Student: The target is colicin, with this sequence: MFLNRLPDWLVVCFRVALLGEIYQEIRAIAVGYDEKGRVLIRYYLERDPTDLDWESVEVVATNVDAASSEVGISRIDVECLYVSGPLRGLPSLSGFVYARREFN

The starting binder is a nanobody, numbered sequentially along its chain: EVQLVESGGGLVQPGRSLTLSCAASGFTFGSYRSGWYRQAPGKQRELVAAIVGSNTKYADSVKGRFTISRDNAKNSIYLQMNSLRPEDTALYYCARRDRDGNRATQVWGQGTQVTVSS

The predicted pose of the binder on its target:
Amino acid sequence: MFLNRLPDWLVVCFRVALLGEIYQEIRAIAVGYDEKGRVLIRYYLERDPTDLDWESVEVVATNVDAASSEVGISRIDVECLYVSGPLRGLPSLSGFVYARREFN
Amino acid sequence: EVQLVESGGGLVQPGRSLTLSCAASGFTFGSYRSGWYRQAPGKQRELVAAIVGSNTKYADSVKGRFTISRDNAKNSIYLQMNSLRPEDTALYYCARRDRDGNRATQVWGQGTQVTVSS
Repeated sequence: MFLNRLPDWLVVCFRVALLGEIYQEIRAIAVGYDEKGRVLIRYYLERDPTDLDWESVEVVATNVDAASSEVGISRIDVECLYVSGPLRGLPSLSGFVYARREFN
Repeated sequence: EVQLVESGGGLVQPGRSLTLSCAASGFTFGSYRSGWYRQAPGKQRELVAAIVGSNTKYADSVKGRFTISRDNAKNSIYLQMNSLRPEDTALYYCARRDRDGNRATQVWGQGTQVTVSS
């Protein structure tokens, strides 16, 4: 069960990890974090995932891993999902770390 | 079933080098994200180096000293560790992605011990 918020240190890790990694097809990035130190990074994409999207989320995961060497991450899992509905209805897990500006 | 076996650990003096190897069975490393992690006693497991497609990433503490590489013909990844320091002492784990549908999770090896001391 993911916690209902991201700890501040993890938010800072993602702030750094996402620099230069956001591209237009990413609609939002949700992050799950649980009591065992497991992280899930979920891309919400505007079209079906490609190998480049998988490479992108793995680079972000690696950046977070590198930034968190002194804190409680036991593993990082990743997901890529195509979604077509409003961002408002999407599961945020423990919280979003990025949401694209959308006019709807 | 995917299995990962690390080797090449040992006791070495500061300033020396070691090469760690990780052999996979049941799959090829290919372009999947693969990496080396380490865990010192009383500390959390931390990333040492990762390779994703053509990209490599290193923990700041090892940049310039450690190099990750992949040899698809031998179905293996390697960690070349130069200029070893006592603080590099840890159990070193190989890791690789297991992708299933929309999610990729981690598979770990058993670990190989590296001890750096006089």

Tutor: All structures and binding effects here are computed, not measured.

Student: What does A50L do in the binder's CDR2?

Tutor: It is predicted to weaken binding. Alanine only brushes target T62, whereas leucine rests against it, but binder K57 loses its contact with target A66. The larger side chain may push its neighbours out of place. The starting design remains the template, meaning the best so far, on which each new design is built.

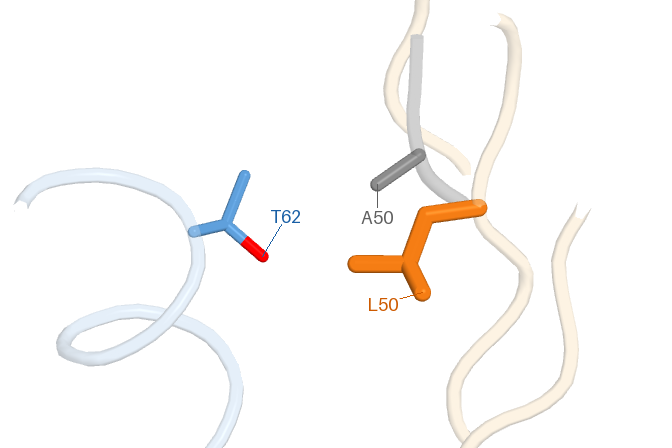
A50L beside target T62, with the old side chain gray, the new one orange and the target blue. These views use one predicted model apiece and draw its polar contacts as dashes; the text goes by what most predictions agree on, which may be fewer bonds.

Student: What about Q106R, in CDR3?

Tutor: Predicted binding is greatly reduced. The glutamine makes only slight contact with target D77, yet with arginine the binder cannot be placed reliably, so there are no new contacts to explain the loss.

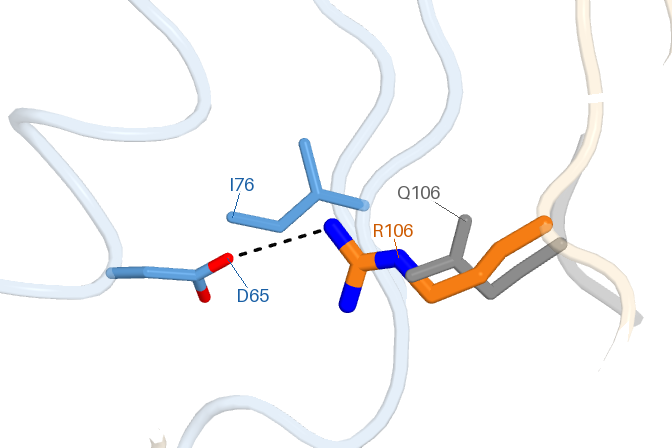
Q106R with target D65 and I76.

Student: And N102S, in the same loop?

Tutor: Predicted binding is essentially unchanged. Serine gives up asparagine's packing against target L81 but keeps the hydrogen bond to target C80. That bond joins the two backbones, which probably explains why the side chain matters little. The template keeps N102.

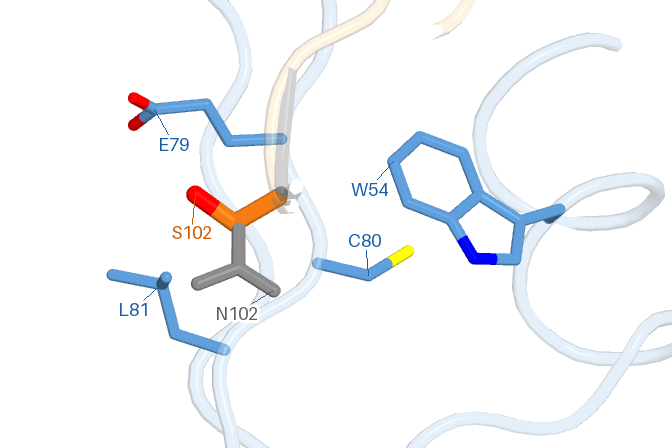
N102S with target W54, E79, C80 and L81.

Student: How does Q106K fare?

Tutor: This design is predicted to bind much worse. A glancing contact with target D77 gives way to one with D65, and binder A104 now meets target W54. Those shifts don't explain the loss, but both lysine and arginine do poorly here despite the acidic residues nearby.

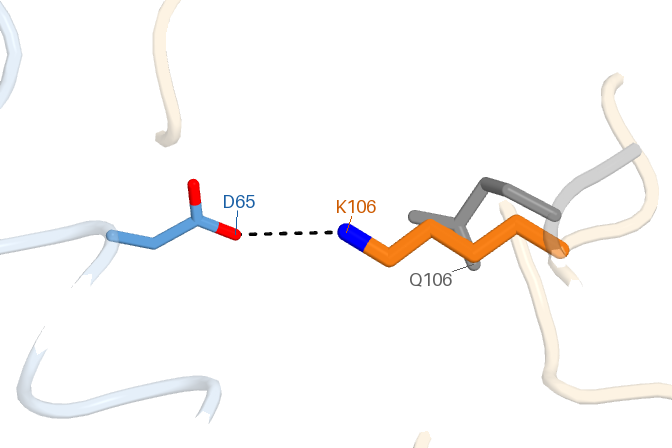
Q106K beside target D65.

Student: Back in CDR2, what happens with V52H?

Tutor: It is predicted to diminish binding. Histidine lies against target E55 and E58, just as valine does, so the contacts give no clear cause. The ring may fit this helix surface less comfortably than a compact valine.

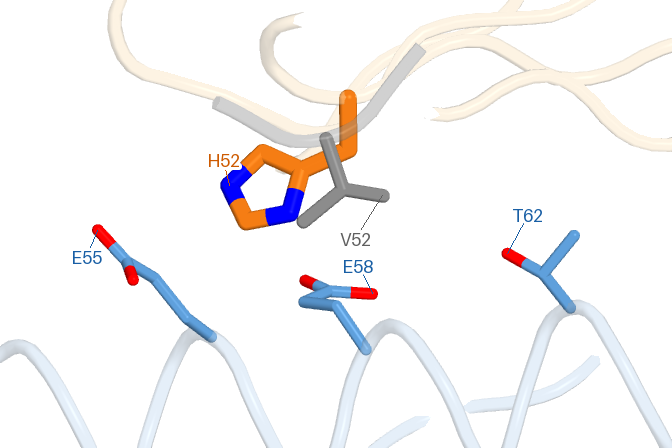
V52H with target E55, E58 and T62.

Student: What does R103E do in CDR3?

Tutor: It is predicted to weaken binding sharply. Arginine lies against target L40 and forms a salt bridge with E79, though it also sits near the target's positive R42. The glutamate design has no dependable binding geometry. Plausibly, reversing the charge turns attraction to E79 into repulsion.

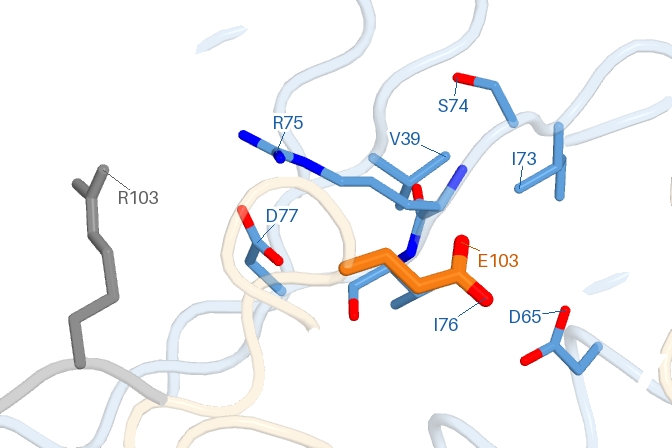
R103E laid onto the template's pose, with target residues including D65, R75, I76 and D77.

Student: And three CDR3 changes together, R97F+R99K+G101I?

Tutor: That design is predicted to bind far worse. Phenylalanine at 97 still touches target E58 and V78, but it cannot make arginine's salt bridge to E58 or its hydrogen bond to the I76 backbone. Binder Q106 bonds to that backbone instead. K99 keeps the packing against target W54, and I101 only grazes W54, as glycine does. Losing R97's polar contacts is the likeliest cause, though no change is isolated.

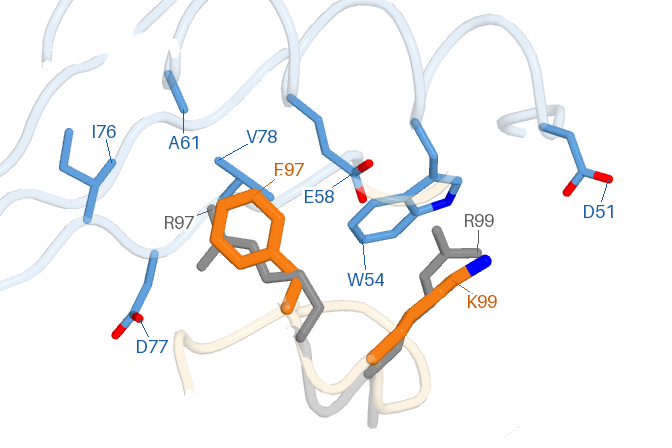
R97F+R99K with target residues including W54, E58, I76 and V78.

Student: What about V52E?

Tutor: Predicted binding is strongly reduced. Position 52 keeps its contact with target E55 but loses E58, and binder K57 comes away from target A66. A negative charge beside two target glutamates is probably repelled, which would explain why it costs more than histidine.

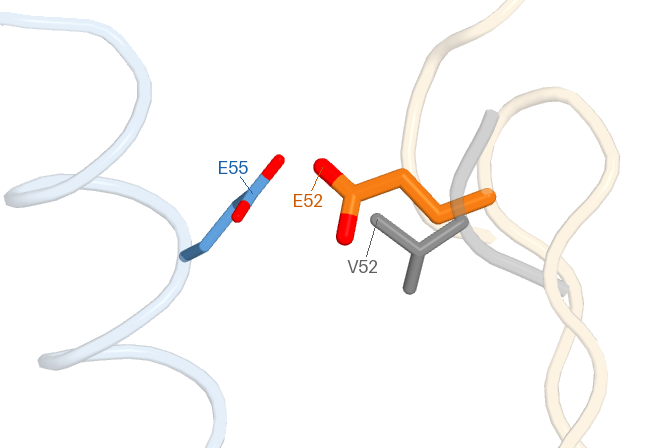
V52E beside target E55, with the template laid onto the new pose.

Student: And A50E?

Tutor: It is predicted to diminish binding greatly. Alanine sits lightly against target T62, while the glutamate design cannot be positioned with any certainty. Taken with A50L, this suggests limited room, and the nearby target E58 may make an acid especially unwelcome.

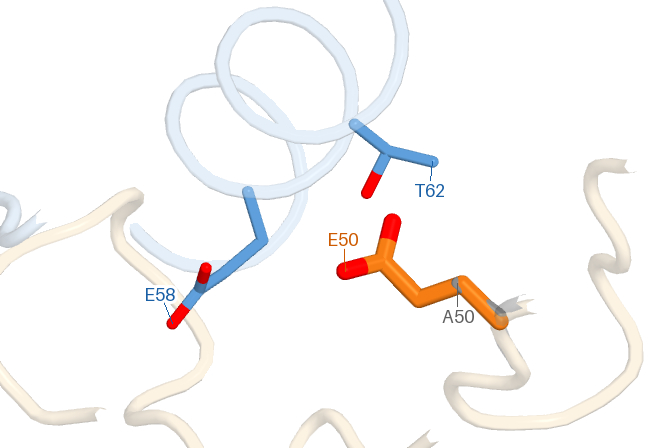
A50E laid onto the template's pose, with target E58 and T62.

Student: What comes of Y32P, in CDR1?

Tutor: It is predicted to boost binding. Neither tyrosine nor proline keeps a steady contact with the target, so any effect is probably indirect. Proline restricts the backbone and may hold CDR1 in a useful shape. Y32P becomes part of the template.

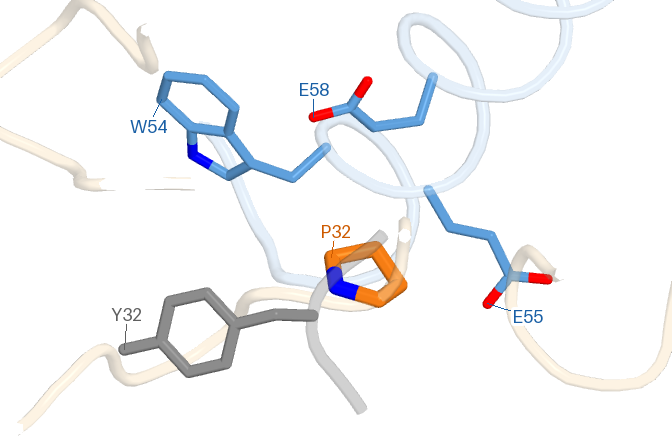
Y32P with target W54, E55 and E58.

Student: How about V52T+R103G+T105S, across CDR2 and CDR3?

Tutor: This design is predicted to bind much worse. In the template, V52 rests against target E55, E58 and V59, R103 against L40 and E79, and T105 against D77. The new complex is too uncertain to read contacts from. Threonine adds polarity, glycine removes a salt-bridging side chain and serine drops a methyl group, and any of these could contribute.

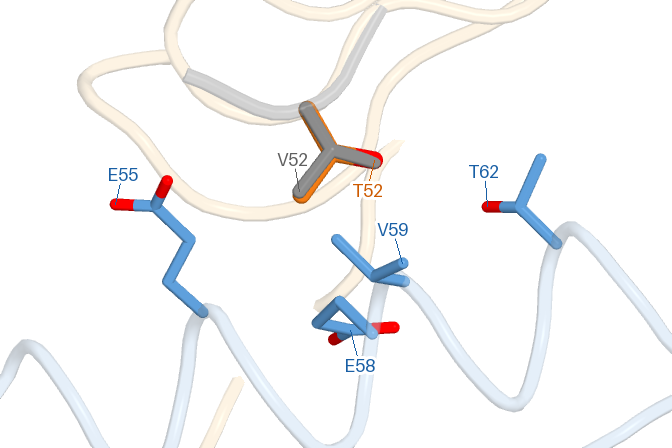
V52T laid onto the template's pose, with target E55, E58, V59 and T62.

Student: What does R33L do in CDR1?

Tutor: Predicted binding is improved. Arginine touches target E58, hydrogen-bonds to T62 and forms a salt bridge with D65, while leucine has no lasting target contact. Elsewhere, binder R97 gains packing against target V78 and Q106 bonds to the target's I76 backbone, although V52 loses target E55. Removing the arginine may let CDR3 settle better against the target strand, outweighing the lost salt bridge. The template now carries Y32P+R33L.

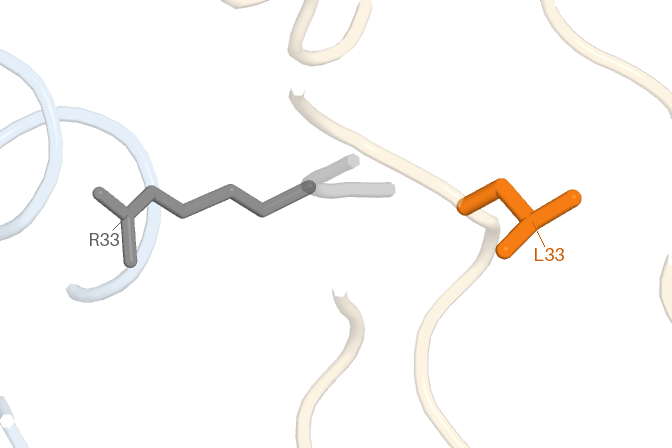
R33L with the previous template laid onto the new pose, and no target residue near enough to draw.

Student: What happens with Q106Y?

Tutor: It is predicted to weaken binding. In this template, Q106 hydrogen-bonds to the backbone of target I76 and, through its own backbone, to D77. Tyrosine lies against target R75 and I76 but loses both bonds. Along with the arginine and lysine designs, this suggests that glutamine's size and neutral amide suit the site.

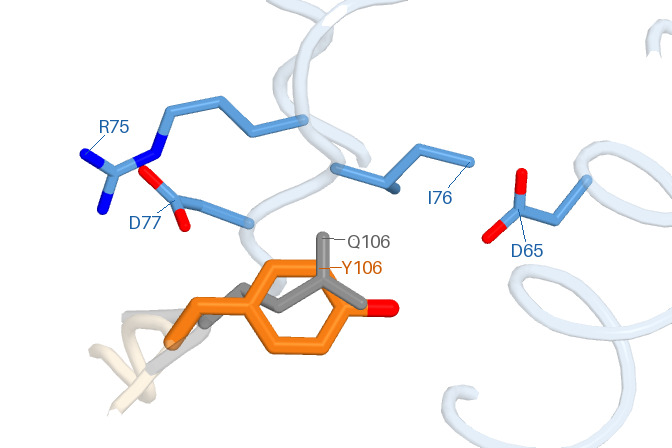
Q106Y with target D65, R75, I76 and D77.

Student: And S34Q+N55R+R103Y, one change in each CDR?

Tutor: Together they are predicted to strengthen binding. Q34 skims target T62 as well as the E58 that serine grazes. Where N55 hardly reaches target V59, R55 packs against it and forms a salt bridge with target E21. Y103 keeps contact with target L40 and E79, and trades the E79 salt bridge for packing and a hydrogen bond with D77. It also removes a positive charge beside target R42, while binder R97 gains packing against target I76. This design alone cannot divide the credit, and all three changes enter the template.

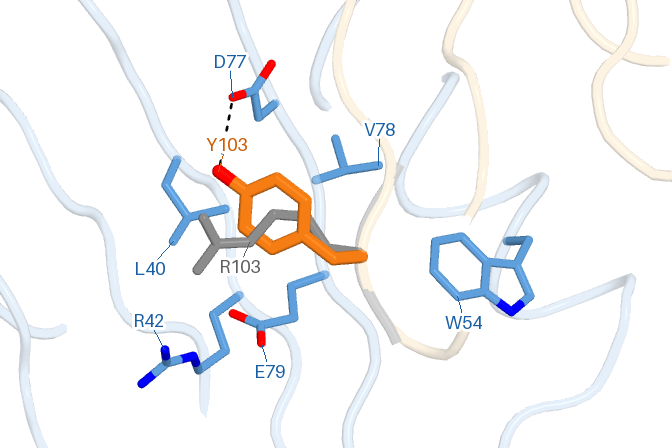
R103Y with target L40, R42, W54, D77, V78 and E79.

Student: What if Y103R puts the arginine back?

Tutor: Predicted binding is about the same. The salt bridge with target E79 returns, as does the like charge near R42, and the D77 contacts go. The two arrangements seem to be worth similar amounts, so the previous gain probably comes from S34Q, N55R or both. The template keeps Y103.

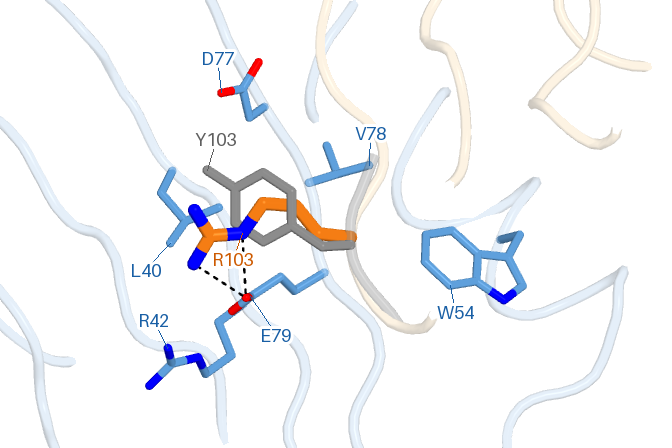
Y103R with target L40, R42, W54, D77, V78 and E79.

Student: How does R99Y fare, in CDR3?

Tutor: It is predicted to bind worse. Both side chains lie against target W54, so the contacts alone don't explain it. Arginine can offer a tryptophan ring a positive charge on a flexible arm, and the bulky, neutral tyrosine may be a poorer match.

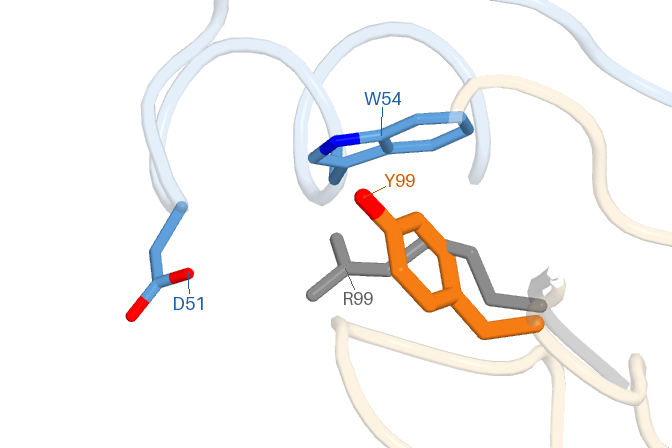
R99Y with target D51 and W54.

Student: What about R99H+N102S+Y103R?

Tutor: Predicted binding holds roughly steady. H99 stays against target W54, and S102 keeps both the backbone bond to target C80 and the contact with L81. R103 again exchanges the target D77 contacts for the E79 salt bridge, and binder R97 loses its packing against target I76. Since N102S and Y103R each make little difference alone, histidine appears tolerable at 99, at least in this company. The template stays as it is.

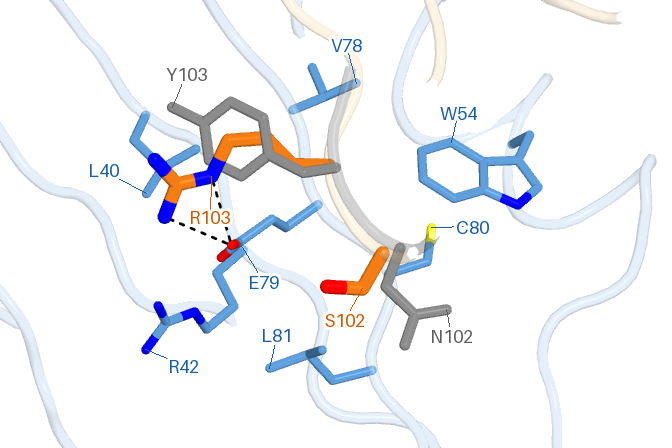
Y103R+N102S with target residues including L40, R42, E79, C80 and L81.

Student: And T105H, also in CDR3?

Tutor: It leaves predicted binding about where it is. Histidine touches target D77 more lightly than threonine does, and the binder's framework W108 loses contact with target R75. Neither contact seems decisive, and the template keeps T105.

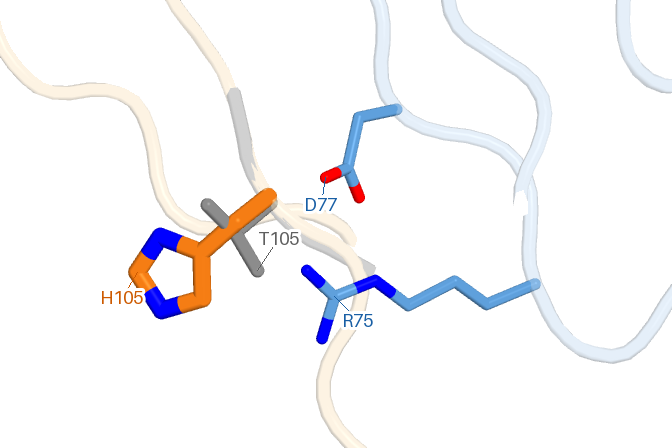
T105H with target R75 and D77.

Student: Which design is best overall?

Tutor: The one carrying Y32P+R33L+S34Q+N55R+R103Y. It is predicted to bind far better than the start, and its interface is modelled with confidence. Its sequence is: EVQLVESGGGLVQPGRSLTLSCAASGFTFGSPLQGWYRQAPGKQRELVAAIVGSRTKYADSVKGRFTISRDNAKNSIYLQMNSLRPEDTALYYCARRDRDGNYATQVWGQGTQVTVSS

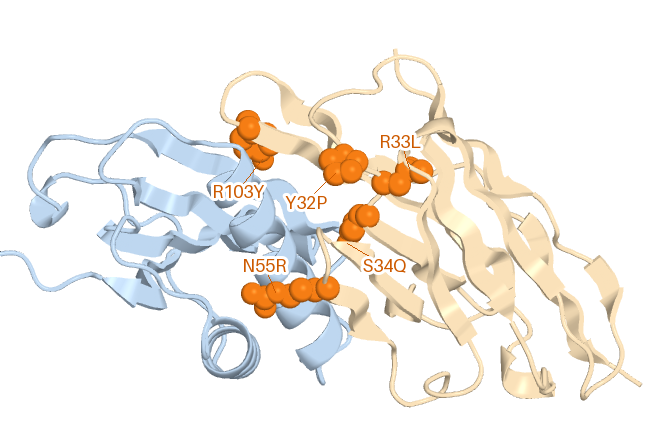
The whole final complex, with the target pale blue, the binder pale orange and the side chains that differ from the start as orange spheres.

Student: So what does this target want from a binder?

Tutor: The predictions favor a CDR3 that runs along the target strand from R75 to L81, with binder positions 102 and 104 bonding backbone to backbone with target C80 and V78. They favor glutamine at 106 over arginine, lysine or tyrosine. Arginine at 97 links target E58 to that strand and looks worth keeping, though it is only changed in combination. Position 99 faces target W54 and suits arginine, or perhaps histidine, better than tyrosine. Position 103 takes tyrosine or arginine, while 102 tolerates serine and 105 histidine.

Against the target's acidic helix, they favor a small alanine at binder position 50 and a compact valine at 52, with K57 and the framework's Y37 and L47 covering target T62, D65 and A66. Arginine at 55 reaches target E21, though its benefit cannot be separated from that of Q34. In CDR1, proline at 32 and leucine at 33 help without steady contacts of their own. The main things to avoid are extra bulk at 50 or 52, glutamate at 50, 52 or 103, and the assumption that an acidic surface rewards positive charge everywhere, since the predictions at 33 and 106 favor neutral side chains.